The target is a bacterial oxidoreductase domain-containing protein.

Target sequence: MHVLVEKPIAATVADAQRMIDAAKANDRVLMVGQVERFNPAVEAVKRAIDGEDVISIQITRVGPFPPRMGEVGVVIDLAVHDIDIIRHLTESEIVEVQPQLARTKADREDTALLQFRLANGTIAHITTNWVTPYKVRTLQVATANKFVVADLMTRQVTEYFGQQPDGSYSTRGVMSWPAEPLKKELEAFAHAIRTGEPPAVTGEDGLRNLEVALRCLGEG

Starting binder sequence: NEEAKKYGKRVAKYAKEIGLKAFIIHMYNDDDDDDGVDVIIIYDGKAYFFENVKSYVYDDDKNTVTLYKKSGEIIIVILVPLPPQ

Computed backbone of the complex, before any changes:
Amino acid sequence: MHVLVEKPIAATVADAQRMIDAAKANDRVLMVGQVERFNPAVEAVKRAIDGEDVISIQITRVGPFPPRMGEVGVVIDLAVHDIDIIRHLTESEIVEVQPQLARTKADREDTALLQFRLANGTIAHITTNWVTPYKVRTLQVATANKFVVADLMTRQVTEYFGQQPDGSYSTRGVMSWPAEPLKKELEAFAHAIRTGEPPAVTGEDGLRNLEVALRCLGEG
Amino acid sequence: NEEAKKYGKRVAKYAKEIGLKAFIIHMYNDDDDDDGVDVIIIYDGKAYFFENVKSYVYDDDKNTVTLYKKSGEIIIVILVPLPPQ
């Protein structure tokens, strides 16, 4: 029976590797539920930057404390989505991590500022916390030729391009098709099962996301 | 867990719409007292939720899932398709 694993893939890298190995040994599809990868705004950003040399990515994911506090802080609960988005958009791996964590009201970190360098030279930043009374989910990508801004909640995506020596520039909206991200995730899972192709979010993707998150926590 | 049951129902609905008949969802539990996983069995548009599962075995010949709970409880789920209309 095929398996969809909700993020994070496991508590430890060793457990993640065991799950990956077990799925291979039993000829089963293992897909990780990184649902933000199926957000239409994220897909729109990826289309807008296709063929571009990505310089930097900035992501904000903030909001209020959850109704029930678990054993994990904001890095595992929130930033893991944005780690996956960064890897997805750049098709590159995070090789340097510089975290700043704070614990203001919870037993685990409830505020994090995370800086990254990727193997391809891209730099990235995640701002995430539970101390904001309202939700903000934004994504900004700078390339050699354009700047792309997305609101991941409203799914509005705008690119800025054509900067001239006199400081003028052009803007345009990027089409973001309405879609239910959870349904799209399941369609990708079904596609992997039916075709035998690797799933959209592999167990290895989940393992890489977890490794970065644990390094941010000093637990890697 | 009401949130996991709501999630399972949404997943089961979409799975039926796209023709994905049977699969399992893993959700790792980070509670120190519970080192097992929470499992949702999706079958034929329905969702079945089980907490604190140590391991499970699917028997393709019998179309059953046997769950071994951390408590030592053993649950056998028989997956029977509805008769055709």
């Amino acid at each position: 029976m095929h398996v969809l694993v909700e993020k994070p893939i496991a508590a430890t890298v060793a457990d993640a590797q065991r799950m990956i190995d077990a799925a291979k040994a039993n000829d089963r599809v293992l897909m990780v539920g990184q649902v933000e990868r199926f957000n239409p705004a994220v897909e729109a950003v990826k289309r807008a930057i296709d063929g571009e040399d990505v310089i930097s990515i900035q992501i904000t994911r903030v909001g209020p404390f959850p109704p029930r506090m678990g054993e994990v802080g904001v890095v595992i609960d929130l930033a893991v989505h944005d780690i996956d988005i960064i890897r997805h958009l750049t098709e590159s791996e995070i090789v340097e991590v510089q975290p700043q964590l704070a614990r203001t009201k919870a037993d685990r970190e409830d505020t994090a500022l995370l800086q990254f360098r990727l193997a391809n030279g891209t730099i990235a930043h995640i701002t995430t916390n539970w101390v904001t009374p309202y939700k903000v989910r934004t994504l900004q990508v700078a390339t050699a030729n354009k700047f792309v801004v997305a609101d991941l909640m409203t799914r509005q995506v705008t690119e800025y391009f054509g900067q001239q020596p006199d400081g003028s520039y052009s803007t345009r909206g990027v089409m973001s098709w309405p879609a239910e991200p959870l349904k799209k995730e399941l369609e990708a899972f079904a596609h992997a099962i039916r075709t035998g192709e690797p799933p959209a979010v592999t167990g290895e993707d989940g393992l890489r996301n977890l490794e970065v998150a644990l390094r941010c926590l000093g637990e890697g | 867990n009401e949130e996991a049951k709501k999630y399972g129902k949404r997943v089961a609905k979409y799975a039926k719409e796209i023709g994905l008949k049977a699969f399992i969802i893993h959700m790792y539990n980070d509670d120190d007292d519970d080192d097992g996983v929470d499992v949702i069995i999706i079958y034929d548009g329905k969702a079945y939720f089980f907490e604190n599962v140590k391991s499970y075995v699917y028997d393709d010949d019998k179309n059953t899932v046997t769950l071994y709970k951390k408590s030592g409880e053993i649950i056998i789920v028989i997956l029977v398709p509805l008769p055709p209309q």

All structures and binding effects described here are computed predictions, not experimental findings.

Round 1 introduces Y14W/F23W into the binder. Y14, in the first helix, touches target E180, L182, K183 and L186, while F23, in the first strand, lies against target L186 and F189. The variant ranks far worse than the starting sequence and is dropped. It cannot be placed reliably on the target, so its contacts are unknown. One or both tryptophans may be too bulky for the space around L186.

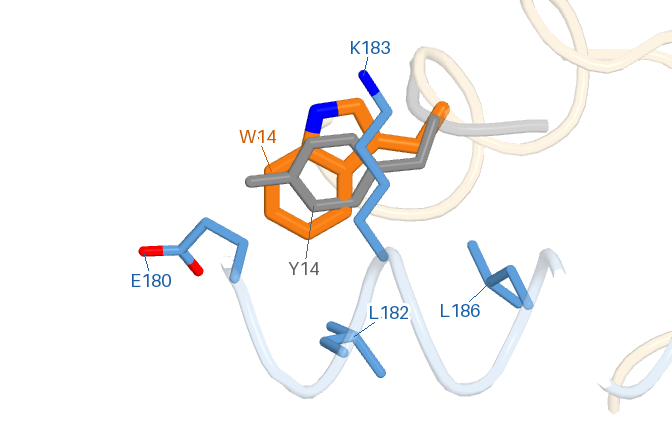
Y14W beside target E180, L182, K183 and L186, with the old side chain gray, the new one orange and target residues blue. Dashes in these pictures mark polar contacts in a single prediction; the description keeps to bonds found in a majority of the models.

Round 2 tests V11E/G19S. The binder's helical V11 touches target L182 and L186, and the backbone of loop residue G19 hydrogen-bonds to target R194. Predicted binding is greatly reduced, and the parent sequence stays. No dependable complex emerges. Burying a carboxylate against two leucines is a plausible cost, although replacing a flexible glycine could also strain the loop.

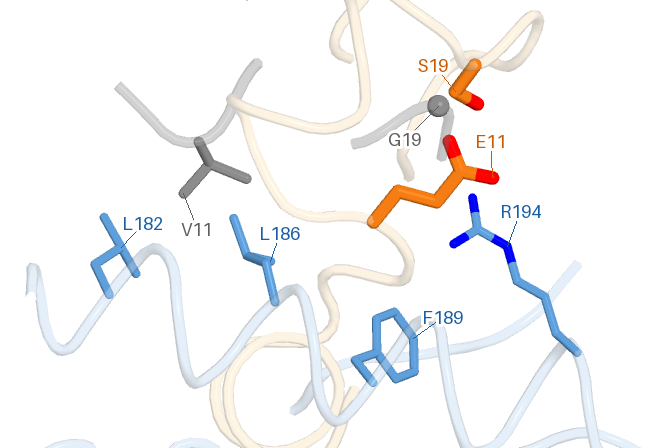
V11E/G19S overlaid on the parent sequence's pose, with target L182, L186, F189 and R194.

Round 3 combines V11R/F23K/H26M. Binder V11 and F23 together cover target L182, L186 and F189. H26, in the first strand, touches target V3, V5 and M19 and forms backbone hydrogen bonds with L4 and E6. The modelled interaction gets much weaker, and the variant is discarded. Its position on the target is uncertain, but charged side chains at 11 and 23 probably suit the hydrophobic patch poorly.

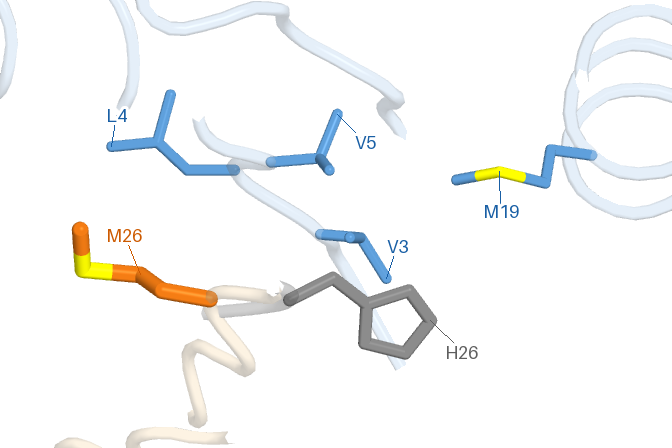
H26M with target V3, L4, V5 and M19.

Round 4 makes H26Q/D60E, changing the same histidine and a binder loop residue with no lasting target contact. This design ranks better and becomes the parent sequence. Q26 keeps the backbone bonds and the contact with target V3, but leaves V5 and M19. Elsewhere, binder V65 gains target M1 and binder Y28 loses target A10. These contacts do not readily explain the gain.

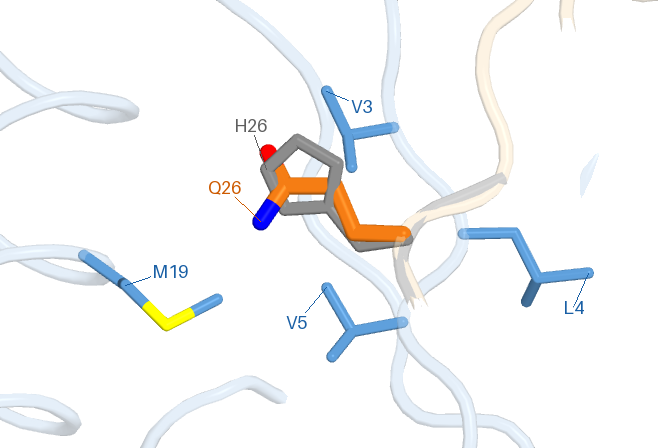
H26Q with target V3, L4, V5 and M19.

In round 5, the mutations are L20F/V65L. Binder loop residue L20 rests on target F189 and A190, and V65, in the fifth strand, meets target M1. Predicted binding is reduced, so neither is kept. F20 additionally reaches target I193, but L65 loses M1, binder Y14 leaves target L186, and the backbones of binder I18 and G19 release target R194. The larger ring may displace the loop, costing more than it adds.

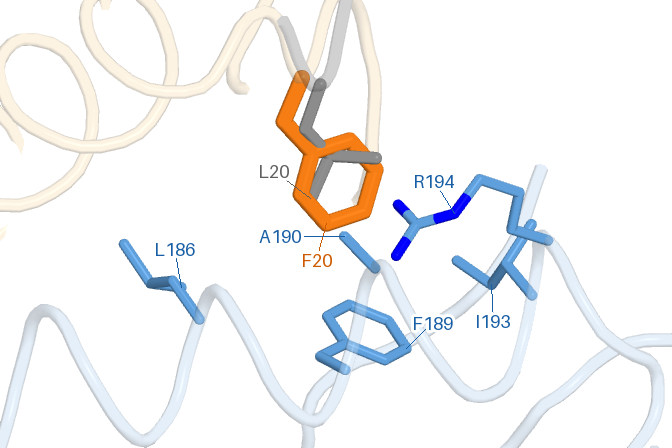
L20F with target L186, F189, A190, I193 and R194.

Round 6 tries Y14L/I24S/Y28F. Binder Y14 lies on target L182, K183 and L186. In the first strand, I24 touches target M1 and pairs with the backbone of H2 and L4, while Y28 touches target A11. Predicted binding is essentially unchanged, and the parent sequence is retained. All three replacements keep these contacts. L14 adds target E180, S24 a hydrogen bond to the H2 backbone, and F28 target P8. Binder I41 replaces V65 against M1, and binder E17 loses its salt bridge to target K183. Gains and losses may cancel.

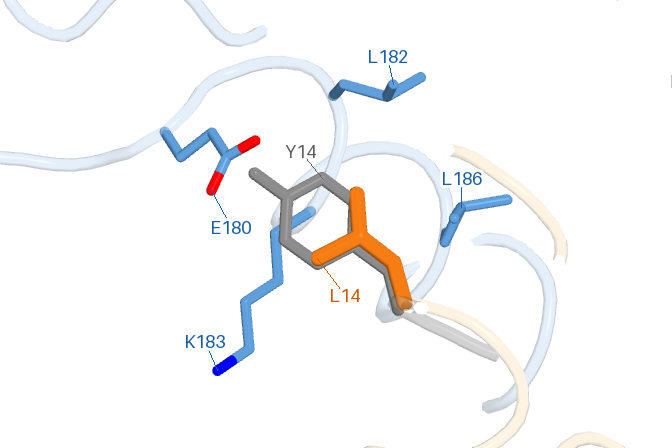
Y14L with target E180, L182, K183 and L186.

Round 7 examines Y7F/F23V. The binder's helical Y7 hydrogen-bonds to target E6 and touches both E6 and L182, while F23 spans target L186 and F189. The result ranks far worse and is set aside. F7 remains against its neighbors but lacks the bonding hydroxyl, and V23 reaches only F189. Binder G19, L20 and V65 lose target R194, A190 and M1, respectively. The missing hydrogen bond, the underfilled patch or both could be responsible.

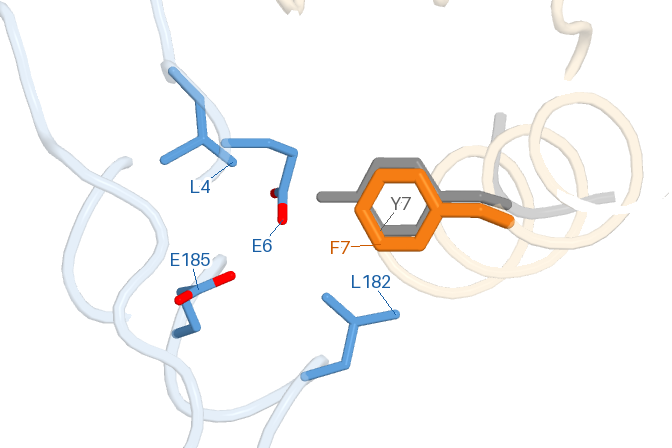
Y7F with target L4, E6, L182 and E185.

Round 8 brings I18Y/L20I/Q26V. At the end of the binder helix, I18 touches target L186 and E187 and bonds through its backbone to R194. Binder L20 covers target F189 and A190, and Q26 meets target V3. The modelled interaction gets weaker, leaving the parent sequence in place. Y18 adds target K183 and A190, I20 loses F189, and V26 trades V3 for V5. Binder F23 gains target H2 and L4, and E60 forms a salt bridge with target R28. The backbone bonds to R194 disappear, however, which may outweigh these additions.

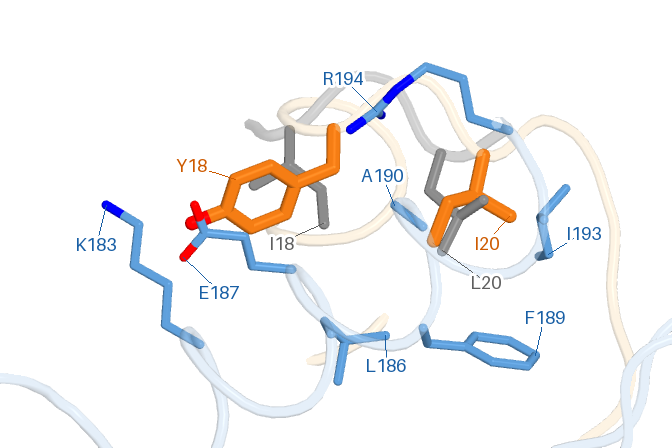
I18Y/L20I with target K183, L186, E187, F189, A190, I193 and R194.

Round 9 tests Y7K/Y56W. Binder Y7 bonds to target E6, whereas Y56, in the fourth strand, only grazes target V3 and R28. The variant ranks about the same and is not adopted. K7 forms a salt bridge with E6 and still touches target L182, while W56 settles against V3. Lysine may be a workable partner for E6, though one mutation could mask the other's effect.

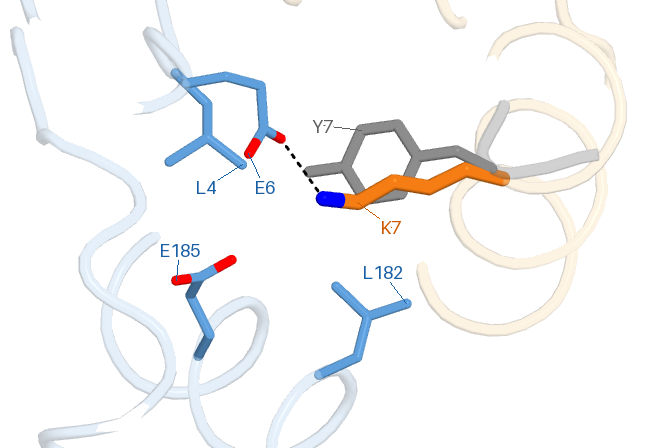
Y7K with target L4, E6, L182 and E185.

Round 10 makes I25V/Y56W. I25, in the binder's first strand, has only marginal contact with target L4 and E6, as Y56 does with target V3 and R28. Predicted binding is improved, and both mutations enter the parent sequence. V25 remains peripheral, while W56 and binder I24 now lie against V3, and binder Q26 reaches target V5. The larger indole plausibly fills space beside the paired strands, although its effect is not isolated.

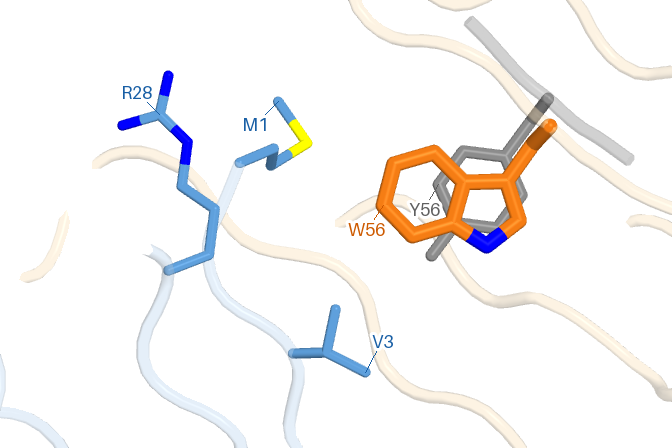
Y56W with target M1, V3 and R28.

Round 11 alters two binder loops with G19E/E60D. G19 bonds through its backbone to target R194, and E60 has no persistent partner. The modelled interaction holds roughly level, so the parent sequence stands. E19 keeps the backbone bond without gaining a salt bridge, D60 stays free, and binder D30 picks up target E71. Glycine thus seems dispensable at 19, and the tolerated reversal at 60 points tentatively to H26Q in round 4.

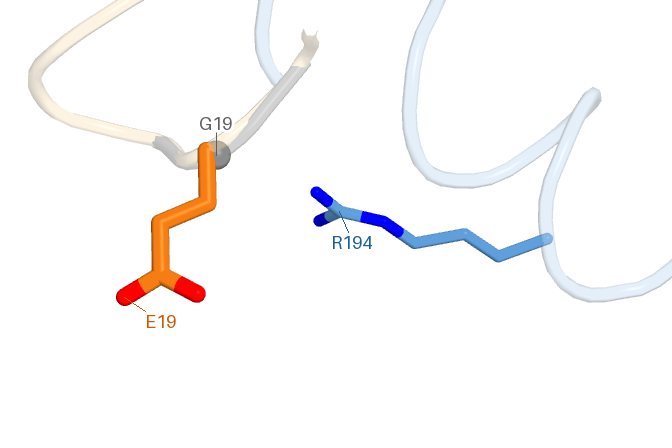
G19E with target R194.

Round 12 places F23L/M27L in the binder's first strand, where F23 contacts target L186 and F189 and M27 contacts target E6. The pair ranks worse and is dropped. L27 retains E6, but L23 holds only F189. Binder Y14 also loses L186, and the backbone bonds to target R194 vanish. As with valine, a smaller side chain at 23 may fail to seat the neighboring helix and loop.

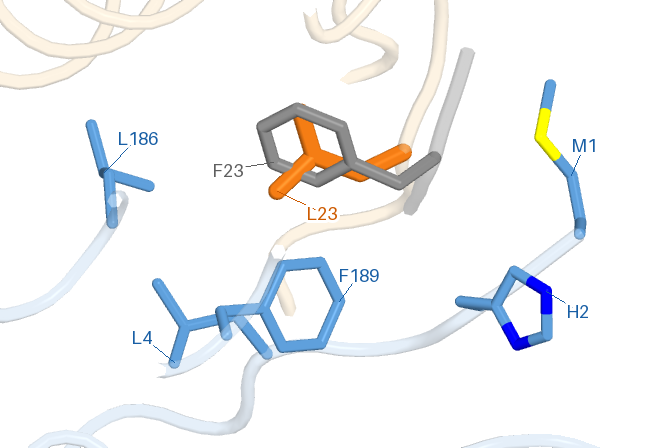
F23L with target M1, H2, L4, L186 and F189.

In round 13, E17D/W56L changes the binder's helical salt bridge partner for target K183 and the ring resting on target V3. Predicted binding is reduced, and the parent sequence is kept. Neither new residue maintains a target contact. Both are probably too short to reach, showing how even a mutation that conserves charge can break a salt bridge.

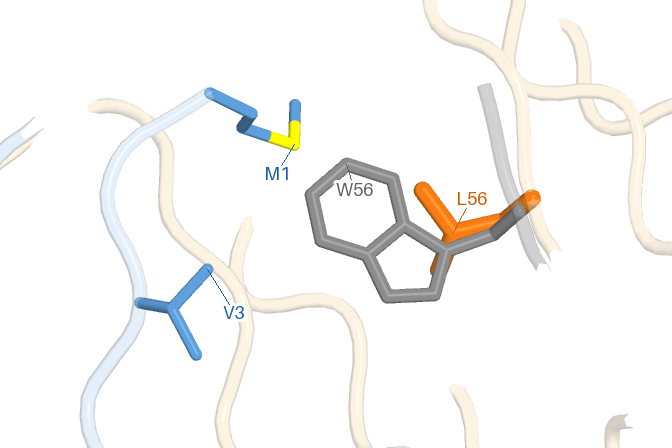
W56L with target M1 and V3.

Round 14 combines Y7F/G19Q/I24E. Binder Y7 and G19 hydrogen-bond to target E6 and R194, respectively, and I24 covers target M1 and V3 while pairing with that strand's backbone. The modelled interaction gets far weaker, and the mutations are discarded. No trustworthy arrangement is found. Possible causes include the missing hydroxyl at 7 and a charge beside hydrophobic residues at 24, where neutral serine appears tolerated.

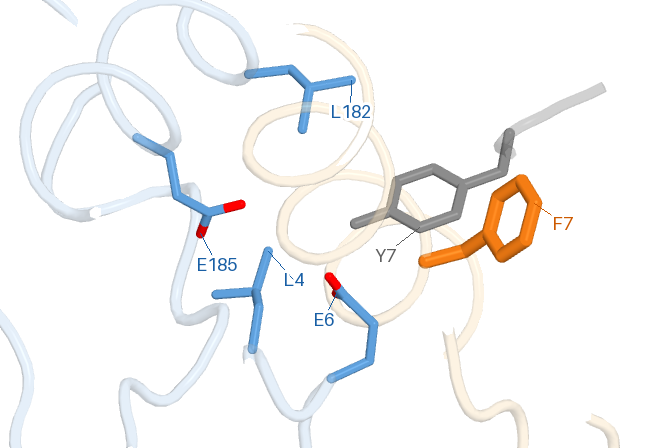
Y7F overlaid on the parent sequence's pose, with target L4, E6, L182 and E185.

Round 15 introduces A22Q/Y28V/D30F along the binder's first strand and the following loop. A22 brushes target M1, Y28 touches target P8 and A11, and D30 touches target G70. The design ranks better and becomes the parent sequence. Q22 lies against M1, V28 meets target A10 and A11, and F30 nestles among target P8, A11, V72 and I76. Phenylalanine likely suits this nonpolar patch better than aspartate, and the smaller V28 may make room for it, but the contributions cannot be separated.

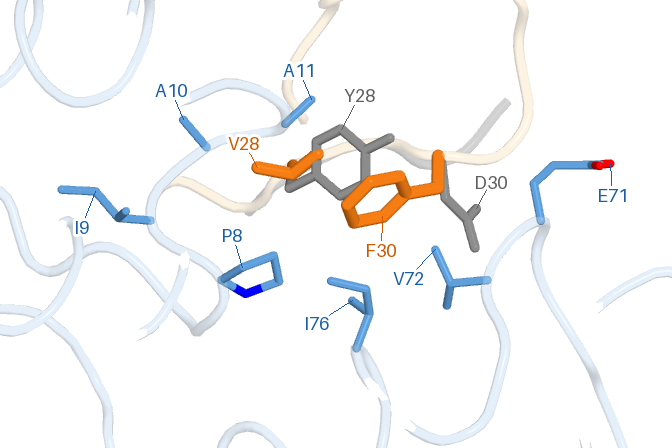
Y28V/D30F with target P8, I9, A10, A11, E71, V72 and I76.

Round 16 tries V25I/L67I. Binder V25 skims target L4 and E6, and L67, in the fifth strand, has no stable target contact. Predicted binding is about unchanged, and neither mutation is carried forward. The replacements remain just as peripheral, while binder I24 loses target V3 and binder D31 approaches the like-charged target E71. The apparent indifference at 25 supports W56 as the likelier contributor in round 10.

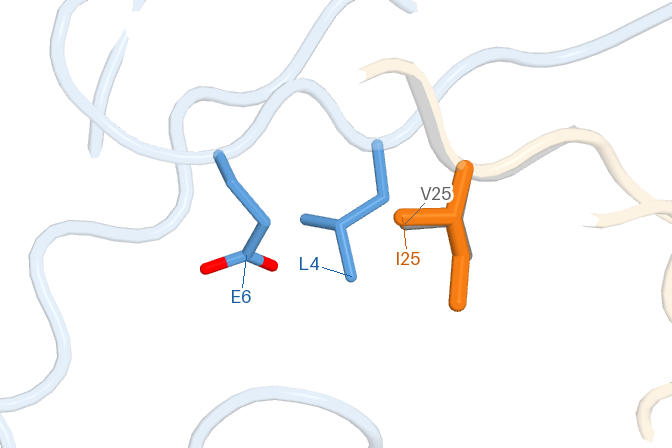
V25I with target L4 and E6.

The best design comes from round 15 and carries A22Q/I25V/H26Q/Y28V/D30F/Y56W/D60E. It ranks far better than the start, and its interface is predicted with confidence.

Final binder sequence: NEEAKKYGKRVAKYAKEIGLKQFIVQMVNFDDDDDGVDVIIIYDGKAYFFENVKSWVYDEDKNTVTLYKKSGEIIIVILVPLPPQ

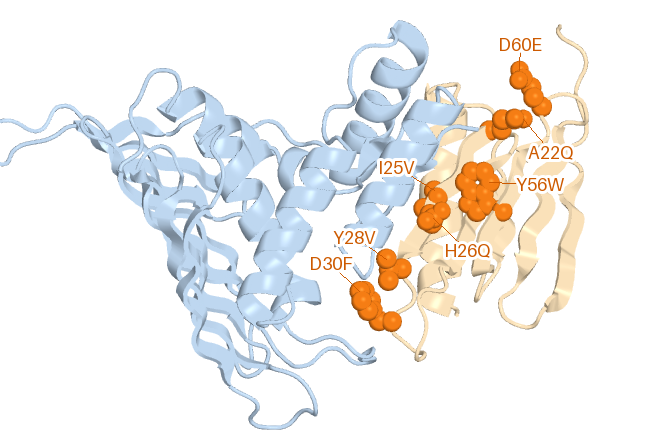
The final complex, with the target pale blue, the binder pale orange and side chains that differ from the start as orange spheres.

The predictions favor a binder that pairs its backbone at 24 and 26 with target H2, L4 and E6, and covers the target helix bearing L182, L186 and F189 with hydrophobic side chains. Because mutations are tested in groups, individual preferences are inferences. On the binder, V11, I18, L20 and especially F23 suit that helix, with tyrosine or leucine at 14. Polar contacts border this core: tyrosine or perhaps lysine at 7 for target E6, glutamate at 17 for target K183, and the backbone at 18 and 19 for target R194. The better designs add glutamine at 26, tryptophan at 56 against target V3, and Q22, V28 and F30 together, with the F30 ring reaching target P8, A11, V72 and I76.

The predictions disfavor charges at binder positions 11, 23 and 24, a larger or smaller residue at 23, phenylalanine at 7, and shorter side chains at 17 and 56. They also argue against new contacts around 18 and 20 that come at the expense of the backbone bonds to target R194.